The starting design was a 112-residue nanobody modelled against ribosomal protein L7Ae from Bacillota, with its three binding loops, the CDRs, spread over a helix, a strand and an adjoining loop of the target. The structures and effects on binding described here all came from computational prediction, not from measurement.

Target sequence: MQDRILALLGIAARAGKIVSGGFSAEEAVRSRKARLVIIAKDAKNNTIKKFTDKCSFYKIPVCFYGSKDTLGHAVGREDRACVAVTDRGLAESIERLFEDLGKGGCDGNENQ

Starting design: EVQLVESGGGLVQAGGSLRLSCVASGIENGLFIAAWYRQPPGNERDWVATIRFDRIKYADSVKGRFTVSRDNAKNTLYLQMNSLEPEDTATYYCWDKIHDIWGQGTLVTVSS

Backbone model:
Amino acid sequence: MQDRILALLGIAARAGKIVSGGFSAEEAVRSRKARLVIIAKDAKNNTIKKFTDKCSFYKIPVCFYGSKDTLGHAVGREDRACVAVTDRGLAESIERLFEDLGKGGCDGNENQ
Amino acid sequence: EVQLVESGGGLVQAGGSLRLSCVASGIENGLFIAAWYRQPPGNERDWVATIRFDRIKYADSVKGRFTVSRDNAKNTLYLQMNSLEPEDTATYYCWDKIHDIWGQGTLVTVSS
């Protein structure tokens, strides 16, 4: 059984629409090229706080999914604590999939 | 593996106070991005408060009466409820956003 969220991340990576690695992902958020950020559930607290604060500031949705190992593998890399999706359409498809699976919404909204 | 367990509910007279606890087990970084919800009898789950590391937000209906805190050493989230009203009667749940897990709930009954 293939993981649908990880599969879409793989498609985005092959299309050149993933930015990963701490510095590159931060730059994508700050420049608003990032349309969605996915953070591994086993990321360190300082990484989680950094990206959730930045994404909240720049109004970029954040979702928690997978592990550093599974996110890295999905995007063709070693361990990745976070990945940024830079394509609006792919980001919207992934967000919709989170909603369909009942995993809560992907947003940086402070009231959740 | 990962569990949230609420406790501290019970029967209390209007104007009284209760402190609820939510203990996270099986994870080291639980309840850093978390929330309290409540479900009044026969109604849907309502948002009560959110904590995001050092930032806390409250629903208008509980502002000034309820206080959220987190004990990092015990991996425990608290909800201090003061000046309780019959309308606060509900099953109270904690939710860990990072891990997308809910506790089983603790019942609070406020009598007139």
């Amino acid at each position: 059984m293939q993981d649908r969220i990880l599969a879409l991340l793989g498609i985005a990576a092959r299309a050149g629409k993933i930015v990963s690695g701490g510095f590159s992902a931060e730059e994508a958020v700050r420049s608003r090229k990032a349309r969605l950020v996915i953070i591994a559930k086993d990321a360190k607290n300082n990484t989680i706080k950094k990206f959730t604060d930045k994404c909240s500031f720049y109004k970029i949705p954040v979702c928690f999914y997978g592990s550093k190992d599974t996110l890295g593998h999905a995007v063709g890399r070693e361990d990745r604590a976070c990945v940024a999706v830079t394509d609006r359409g792919l980001a919207e498809s992934i967000e919709r999939l989170f909603e369909d699976l009942g995993k809560g919404g992907c947003d940086g909204n402070e009231n959740q | 593996e990962v569990q949230l367990v609420e406790s501290g509910g019970g029967l209390v007279q209007a104007g009284g106070s209760l402190r609820l606890s939510c203990v996270a087990s099986g994870i080291e970084n639980g309840l850093f991005i978390a929330a309290w919800y409540r479900q009044p009898p026969g109604n849907e789950r309502d948002w009560v408060a959110t904590i995001r590391f050092d930032r806390i937000k409250y629903a208008d209906s509980v502002k000034g009466r309820f206080t959220v805190s987190r004990d990092n050493a015990k991996n425990t989230l608290y909800l201090q409820m003061n000046s309780l009203e019959p309308e606060d009667t509900a099953t109270y749940y904690c939710w860990d956003k990072i891990h997308d897990i809910w506790g089983q709930g603790t019942l609070v009954t406020v009598s007139s």

Residues are numbered sequentially along each chain, not by an antibody scheme. In the binder's CDR1, Phe32 rested on target Asn45 and Ile33 on target Phe64. In CDR2, Phe53 lay across Asn45, Ile48 and Lys49 of the target helix, while Arg52 and Arg55 formed salt bridges with target Asp53, Arg55 also lying near the like charge of target Lys49. In CDR3, Ile98 sat among target Lys41, Ile48 and Phe64. Each step edited the best binder so far, called the parent.

## Step 1: His99Gln

His99 in CDR3, which only grazed target Lys41, became glutamine. One would expect this variant to bind the target more tightly than the parent. Gln99 lay against Lys41 and hydrogen-bonded to its backbone, suggesting that the flexible amide reached a partner the ring had missed. The variant became the parent.

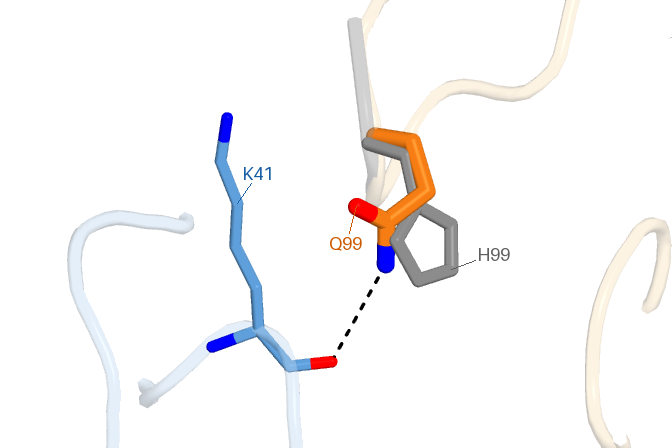
His99Gln beside target Lys41, with the old side chain gray, the new one orange and the target blue. The close-ups each come from a single predicted structure, whose polar contacts are dashed; the text counts only contacts that most of the models share.

## Step 2: Lys97Ser

Lys97 in CDR3, which leaned on target Phe64, was shortened to serine. Predicted recognition of the target was poorer, and the edit was dropped. Ser97 merely brushed target Gly104 and Gly105. Binder Arg52 gained a salt bridge to target Asp107, but this apparently did not replace a long side chain lying against the aromatic ring.

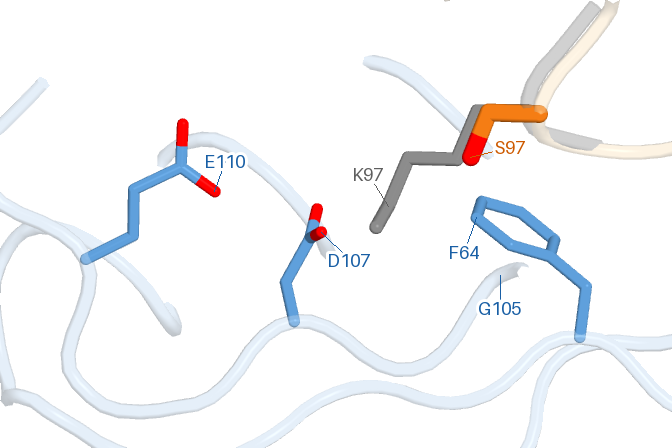
Lys97Ser with target Phe64, Gly105, Asp107 and Glu110.

## Step 3: Asn29Phe, Lys97Leu and Gln99His

Three edits came together. Asn29 in CDR1 had hydrogen-bonded to target Asn45, while Lys97 had touched target Phe64 and Gln99 the backbone of target Lys41. With these edits, modelled binding appeared greatly diminished, and the parent stood. The binder could not be placed reliably on the target, so no contacts explained the loss and no single edit could be blamed.

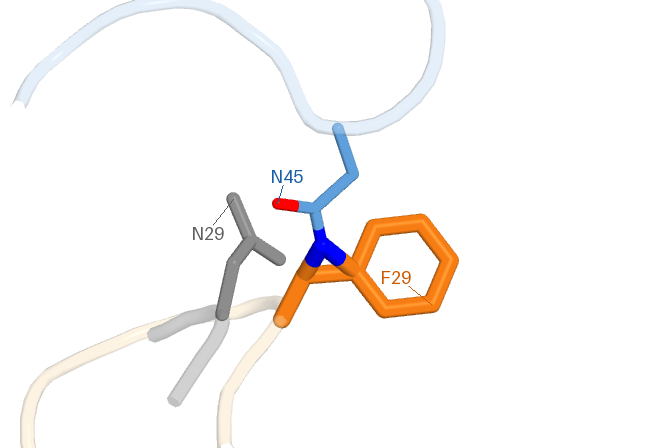
Asn29Phe with target Asn45.

## Step 4: Arg52Lys, Phe53Trp and Lys57Arg

These CDR2 edits conserved charge and aromatic character. In the parent, Arg52 touched target Thr52 and paired with target Glu110, Phe53 covered the helix, and Lys57 met target Asn111. The variant was predicted to be a roughly equivalent binder and was not kept. Lys52 preserved the salt bridge, Trp53 lay on target Ile48 and Lys49 with a hydrogen bond to Thr52, and Arg57 skimmed Asn111. Similar chemistry seemed to do similar work.

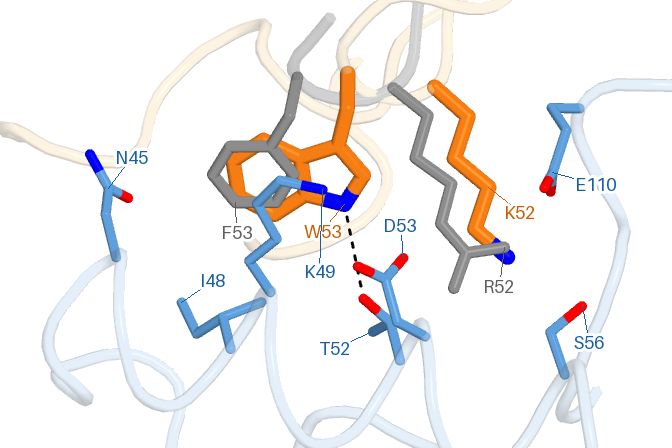
Phe53Trp and Arg52Lys with target Ile48, Lys49, Thr52 and Glu110.

## Step 5: Lys97Asp

This edit reversed the charge of Lys97, the CDR3 residue resting on target Phe64. One would expect the variant to bind more weakly than the parent, which was retained. Asp97 no longer reached the ring and lay near target Asp107, so repulsion between the acids probably compounded the lost packing.

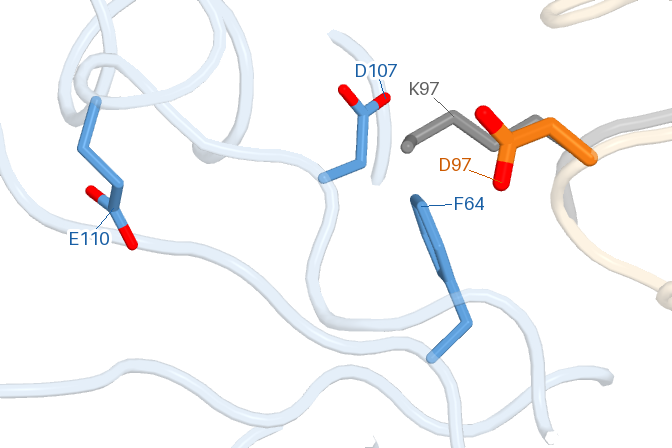
Lys97Asp with target Phe64, Asp107 and Glu110.

## Step 6: Arg52Ile, Phe53Met and Asp54Glu

Three consecutive CDR2 residues changed. Arg52 had contacted target Thr52 and Glu110, Phe53 had covered the helix, and Asp54 had just reached target Lys49. Computed recognition of the target was far poorer, and the edits were discarded. No dependable bound arrangement emerged. Losing a positive charge and an aromatic ring together may have been too much, but the effects could not be separated.

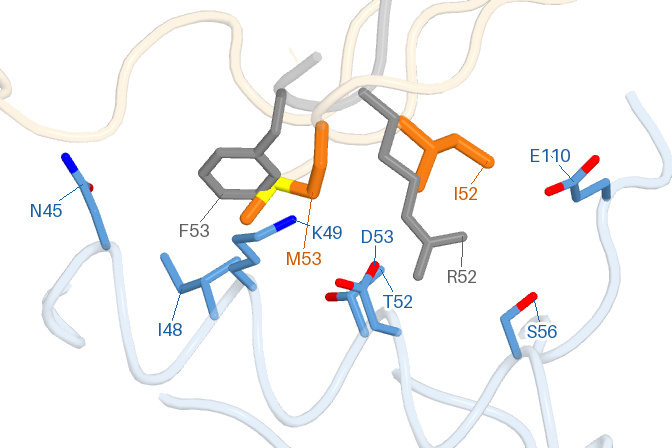
Phe53Met and Arg52Ile with target Asn45, Ile48, Lys49, Thr52 and Glu110.

## Step 7: Ile98Leu

Ile98 in CDR3, nestled among target Lys41, Ile48 and Phe64, was exchanged for its isomer. With leucine present, predicted binding appeared diminished, so isoleucine stayed. Leu98 touched the same residues, leaving the loss unexplained by contacts alone. Branching at the beta carbon, next to the backbone, may have fitted this site better.

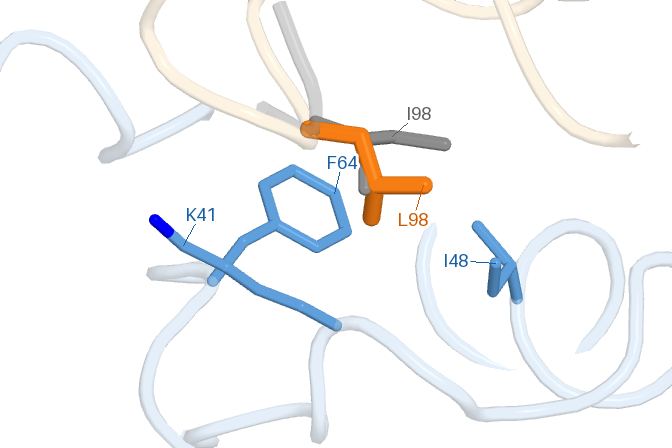
Ile98Leu with target Lys41, Ile48 and Phe64.

## Step 8: Ile33Phe

Ile33 in CDR1, which abutted target Phe64, was enlarged to phenylalanine. Set against the parent, the variant was computed to be about as strong a binder, and it was not adopted. Phe33 still met Phe64, although binder Ile98 lost touch with target Lys41. The position seemed to accept a larger hydrophobic group without profiting from it.

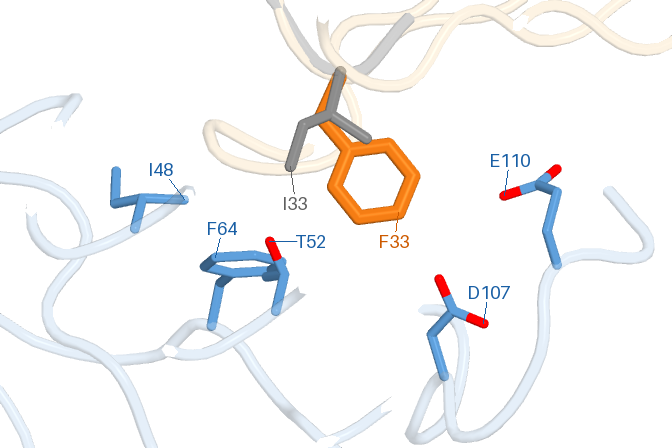
Ile33Phe with target Ile48, Thr52 and Phe64.

## Step 9: Phe53Arg

Arginine replaced Phe53, the CDR2 ring spanning target Asn45, Ile48 and Lys49. One would expect weaker binding from this variant, and the parent remained. Arg53 held only Lys49, and binder Lys97 left target Phe64. Binder Phe32 picked up target Ile48 and Lys49, and binder Arg52 paired with target Asp107, apparently without making up the loss. A charged group was probably a poor cover for this largely nonpolar patch.

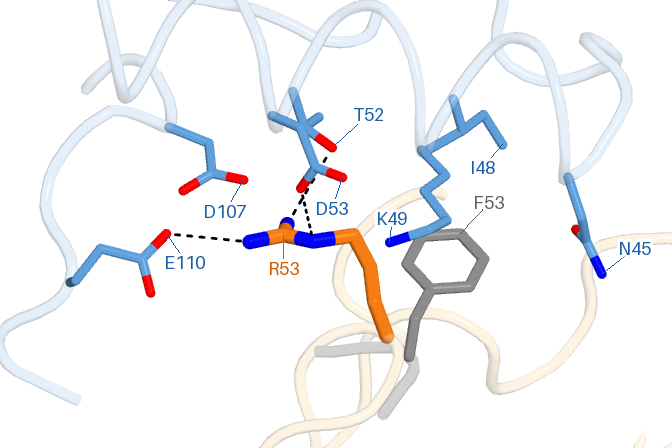
Phe53Arg with target Asn45, Ile48, Lys49 and Asp107.

## Step 10: Lys97Arg

Lys97, lying against target Phe64, became arginine. Predicted recognition of the target was better, and the edit was carried forward. Arg97 kept the contact with Phe64 and added hydrogen bonds to target Asn109 and the backbone of target Val62. Its long stem probably did the work of lysine, while the broad guanidinium tip offered extra hydrogen-bond donors.

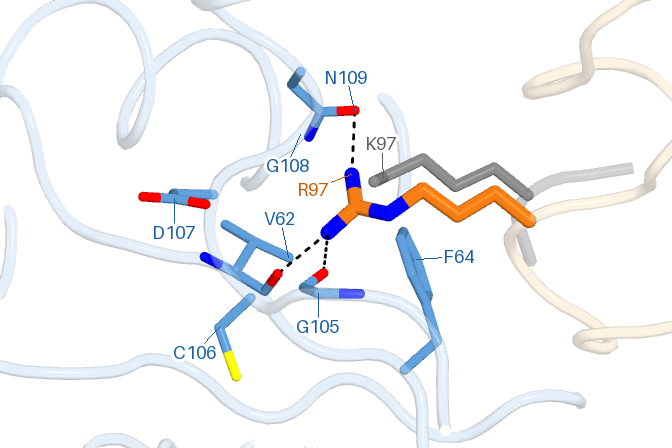
Lys97Arg with target Val62, Phe64, Asp107 and Asn109.

## Step 11: Phe32Leu, Arg52Ala and Asp100Ser

Each CDR received an edit. In the new parent, Phe32 touched target Asn45, Arg52 paired with target Asp53, and Asp100 hydrogen-bonded to the backbone of target Gly104. With these edits, modelled binding appeared diminished, and none was kept.

Leu32 still met Asn45 and Ser100 bonded to the backbone of target Lys103, but Ala52 had no lasting partner. Binder Arg55 gained salt bridges to target Asp53 and Glu110 while approaching the like charge of target Lys49. Binder Phe53 left Asn45 and Gln99 lost its bond to the backbone of target Lys41, so the cost may have been spread over several sites.

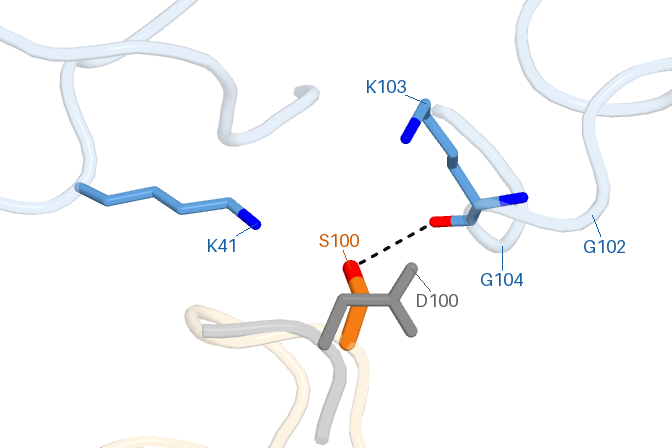
Asp100Ser with target Lys41, Gly102, Lys103 and Gly104.

## Step 12: Phe32Trp

Phe32 in CDR1, resting on target Asn45, became tryptophan. The variant was predicted to be a binder roughly equal to the parent, which stayed. Trp32 made the same contact, suggesting that the larger ring found no further useful surface.

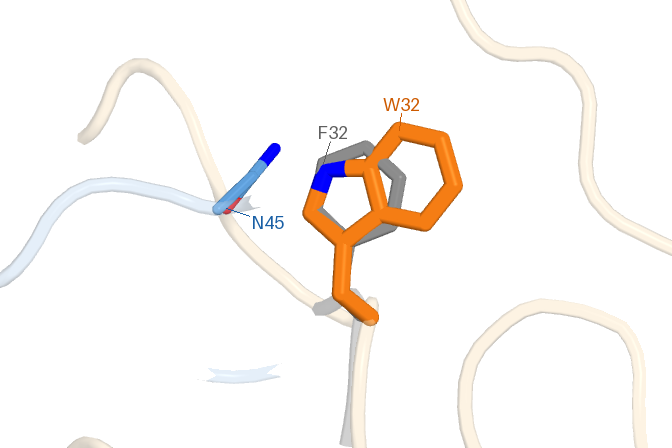
Phe32Trp with target Asn45.

## Step 13: Phe53Asp

Aspartate replaced binder Phe53 over target Asn45, Ile48 and Lys49. One would expect this variant to bind less tightly than the parent, and it was set aside. The new side chain scarcely reached Lys49, and binder Phe32 again took up Ile48 and Lys49. Since either charge had fared worse here, broad nonpolar contact was probably what the helix favored.

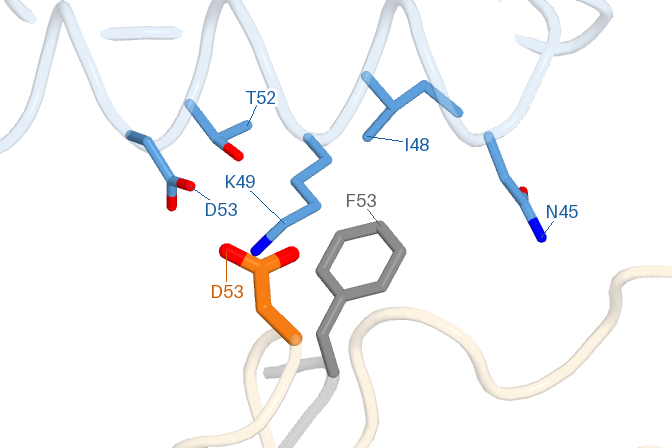
Phe53Asp with target Asn45, Ile48 and Lys49.

## Step 14: Ile98Trp

Ile98, set among target Lys41, Ile48 and Phe64, was enlarged to tryptophan. Computed recognition was poorer, and the edit was dropped. Trp98 contacted target Asn45, Ile48 and Phe64 and bonded to the Lys41 backbone. However, binder Gln99 lost its own bond there, and binder Phe32 and Phe53 left Asn45. The bulky ring seemingly displaced its neighbors, outweighing new contacts with target Thr52 and Gly105.

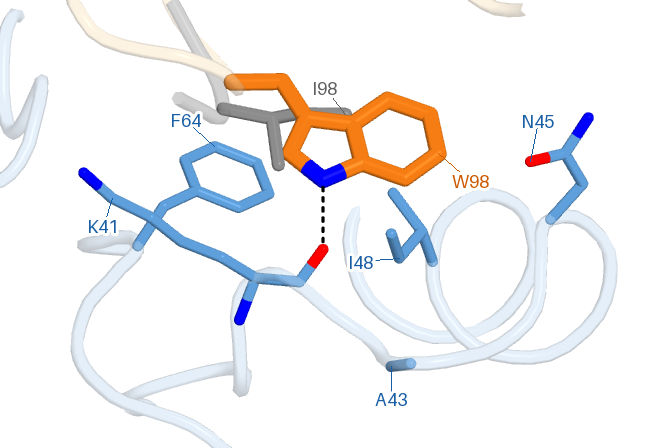
Ile98Trp with target Lys41, Asn45, Ile48 and Phe64.

## Step 15: Phe32Gln, Arg55Lys and Ile98Val

Again each CDR changed. Phe32 had rested on target Asn45, Arg55 had no consistent partner in this parent, and Ile98 had touched target Lys41, Ile48 and Phe64. With these edits, predicted binding appeared enhanced, and all three entered the parent.

Gln32 only grazed Asn45, Lys55 formed a salt bridge with target Asp53, and Val98, beta-branched like isoleucine, kept the same partners. Binder Ile33 also gained contact with target Thr52. The charge pair or a closer fit may have helped, but no edit was tested alone.

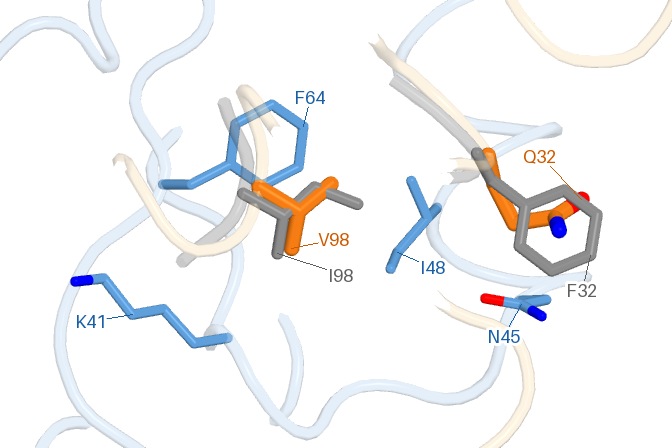
Ile98Val and Phe32Gln with target Lys41, Asn45, Ile48 and Phe64.

## Step 16: Arg52Gly

This CDR2 edit removed the side chain of Arg52, which had paired with target Asp53. The variant was predicted to be a weaker binder than the parent and was not kept. Gly52 made no stable contact, and binder Ile33 left target Thr52. Binder Asp54 paired with target Lys49 but also neared the like charge of target Asp53. The backbone freedom of glycine may have let the loop shift.

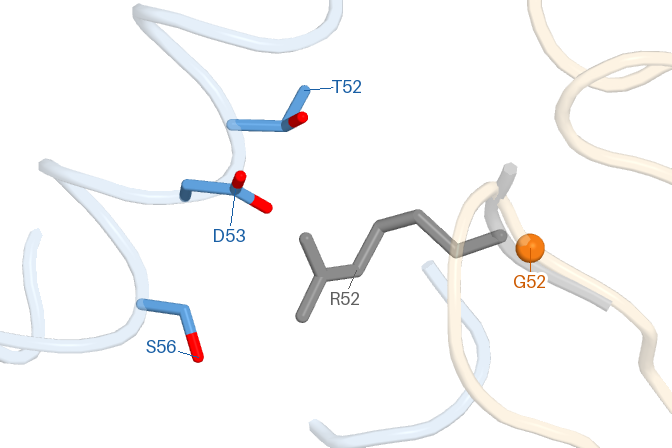
Arg52Gly with target Thr52, Asp53 and Ser56.

## Step 17: Gln99Asp

Aspartate replaced Gln99, which had hydrogen-bonded to the backbone of target Lys41 and also engaged that residue through its own backbone. One would expect the variant to bind more weakly, so glutamine stayed. Asp99 hardly touched Lys41 despite their opposite charges, and binder Trp95 and Asp100 lost hold of target Gly104. Shorter and lacking a side-chain donor, aspartate probably could not anchor CDR3.

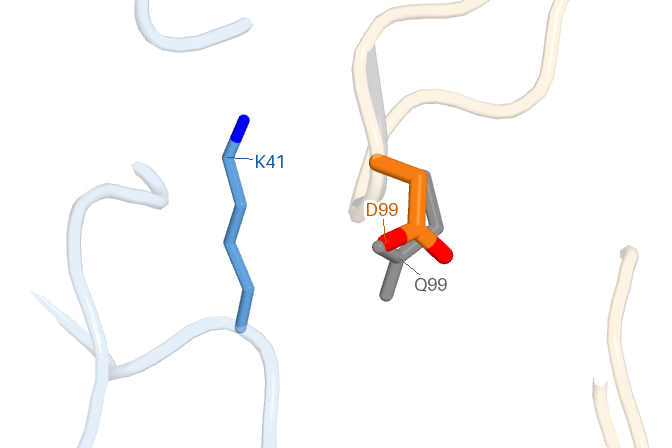
Gln99Asp with target Lys41.

## Step 18: Arg97Tyr

Tyrosine replaced Arg97, which in this parent lay on target Phe64, bonded to the backbones of target Val62 and Gly105, and paired with target Asp107. Predicted recognition was much poorer, and arginine was retained. Tyr97 kept Phe64 and bonded to the Asp107 backbone, but arginine's polar links were gone. Binder Ile33 and Trp95 also lost their contacts, although Gln32 settled on target Asn45. Touching Phe64 was apparently not enough.

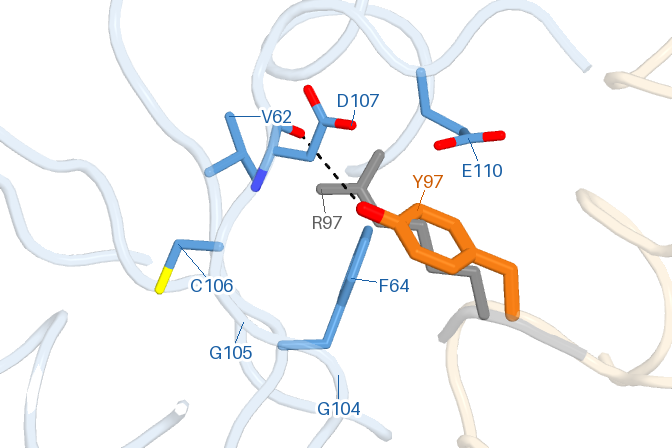
Arg97Tyr with target Val62, Phe64, Gly104, Gly105 and Asp107.

## Step 19: Arg52Ser

Binder Arg52, salt-bridged to target Asp53, became serine. In the presence of this edit, modelled binding appeared essentially unaffected, and the parent stood. Ser52 only brushed target Thr52, and binder Asp100 no longer lay against target Gly104. The salt bridge therefore seemed dispensable, and the earlier cost of glycine more likely reflected loop shape.

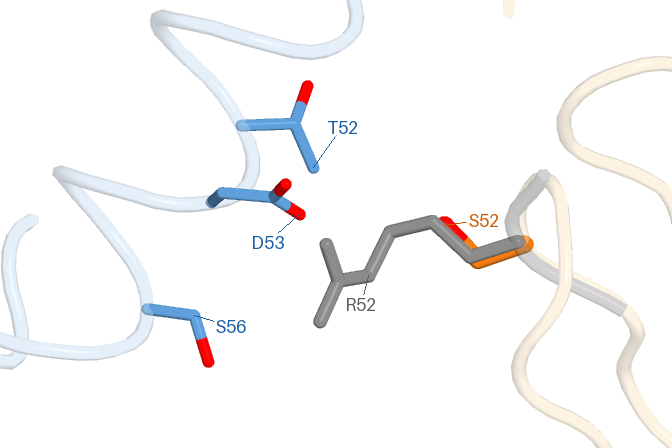
Arg52Ser with target Thr52, Asp53 and Ser56.

## The final design

The best design arose in step 15 and carried Phe32Gln, Arg55Lys, Lys97Arg, Ile98Val and His99Gln. It was predicted to bind far better than the starting design, with a confidently modelled interface.

Final sequence: EVQLVESGGGLVQAGGSLRLSCVASGIENGLQIAAWYRQPPGNERDWVATIRFDKIKYADSVKGRFTVSRDNAKNTLYLQMNSLEPEDTATYYCWDRVQDIWGQGTLVTVSS

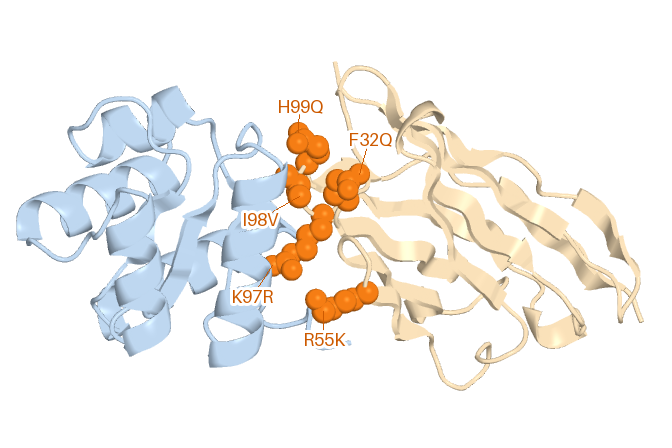
The final complex, with the target pale blue, the binder pale orange and side chains that differ from the start as orange spheres.

## What this target wants from a binder

The predictions favored a compact hydrophobic center on target Ile48 and Phe64, bordered by hydrogen bonds to the target backbone. In the binder's CDR3, that meant arginine at 97 to lie on Phe64 and reach target Val62, Gly105 and Asp107, a beta-branched valine or isoleucine at 98, and glutamine at 99 to hold target Lys41. Binder Trp95 and Asp100 added contact with target Gly104.

Elsewhere in the binder, they favored an aromatic ring at 53 over the helix, with isoleucine or phenylalanine serving about equally at 33. Positive residues at 52 and 55 complemented target Asp53, although serine sufficed at 52, and position 32 tolerated varied side chains. The predictions disfavored serine, aspartate and especially tyrosine at 97, leucine or tryptophan at 98, aspartate at 99, glycine at 52, and a charge of either sign at 53.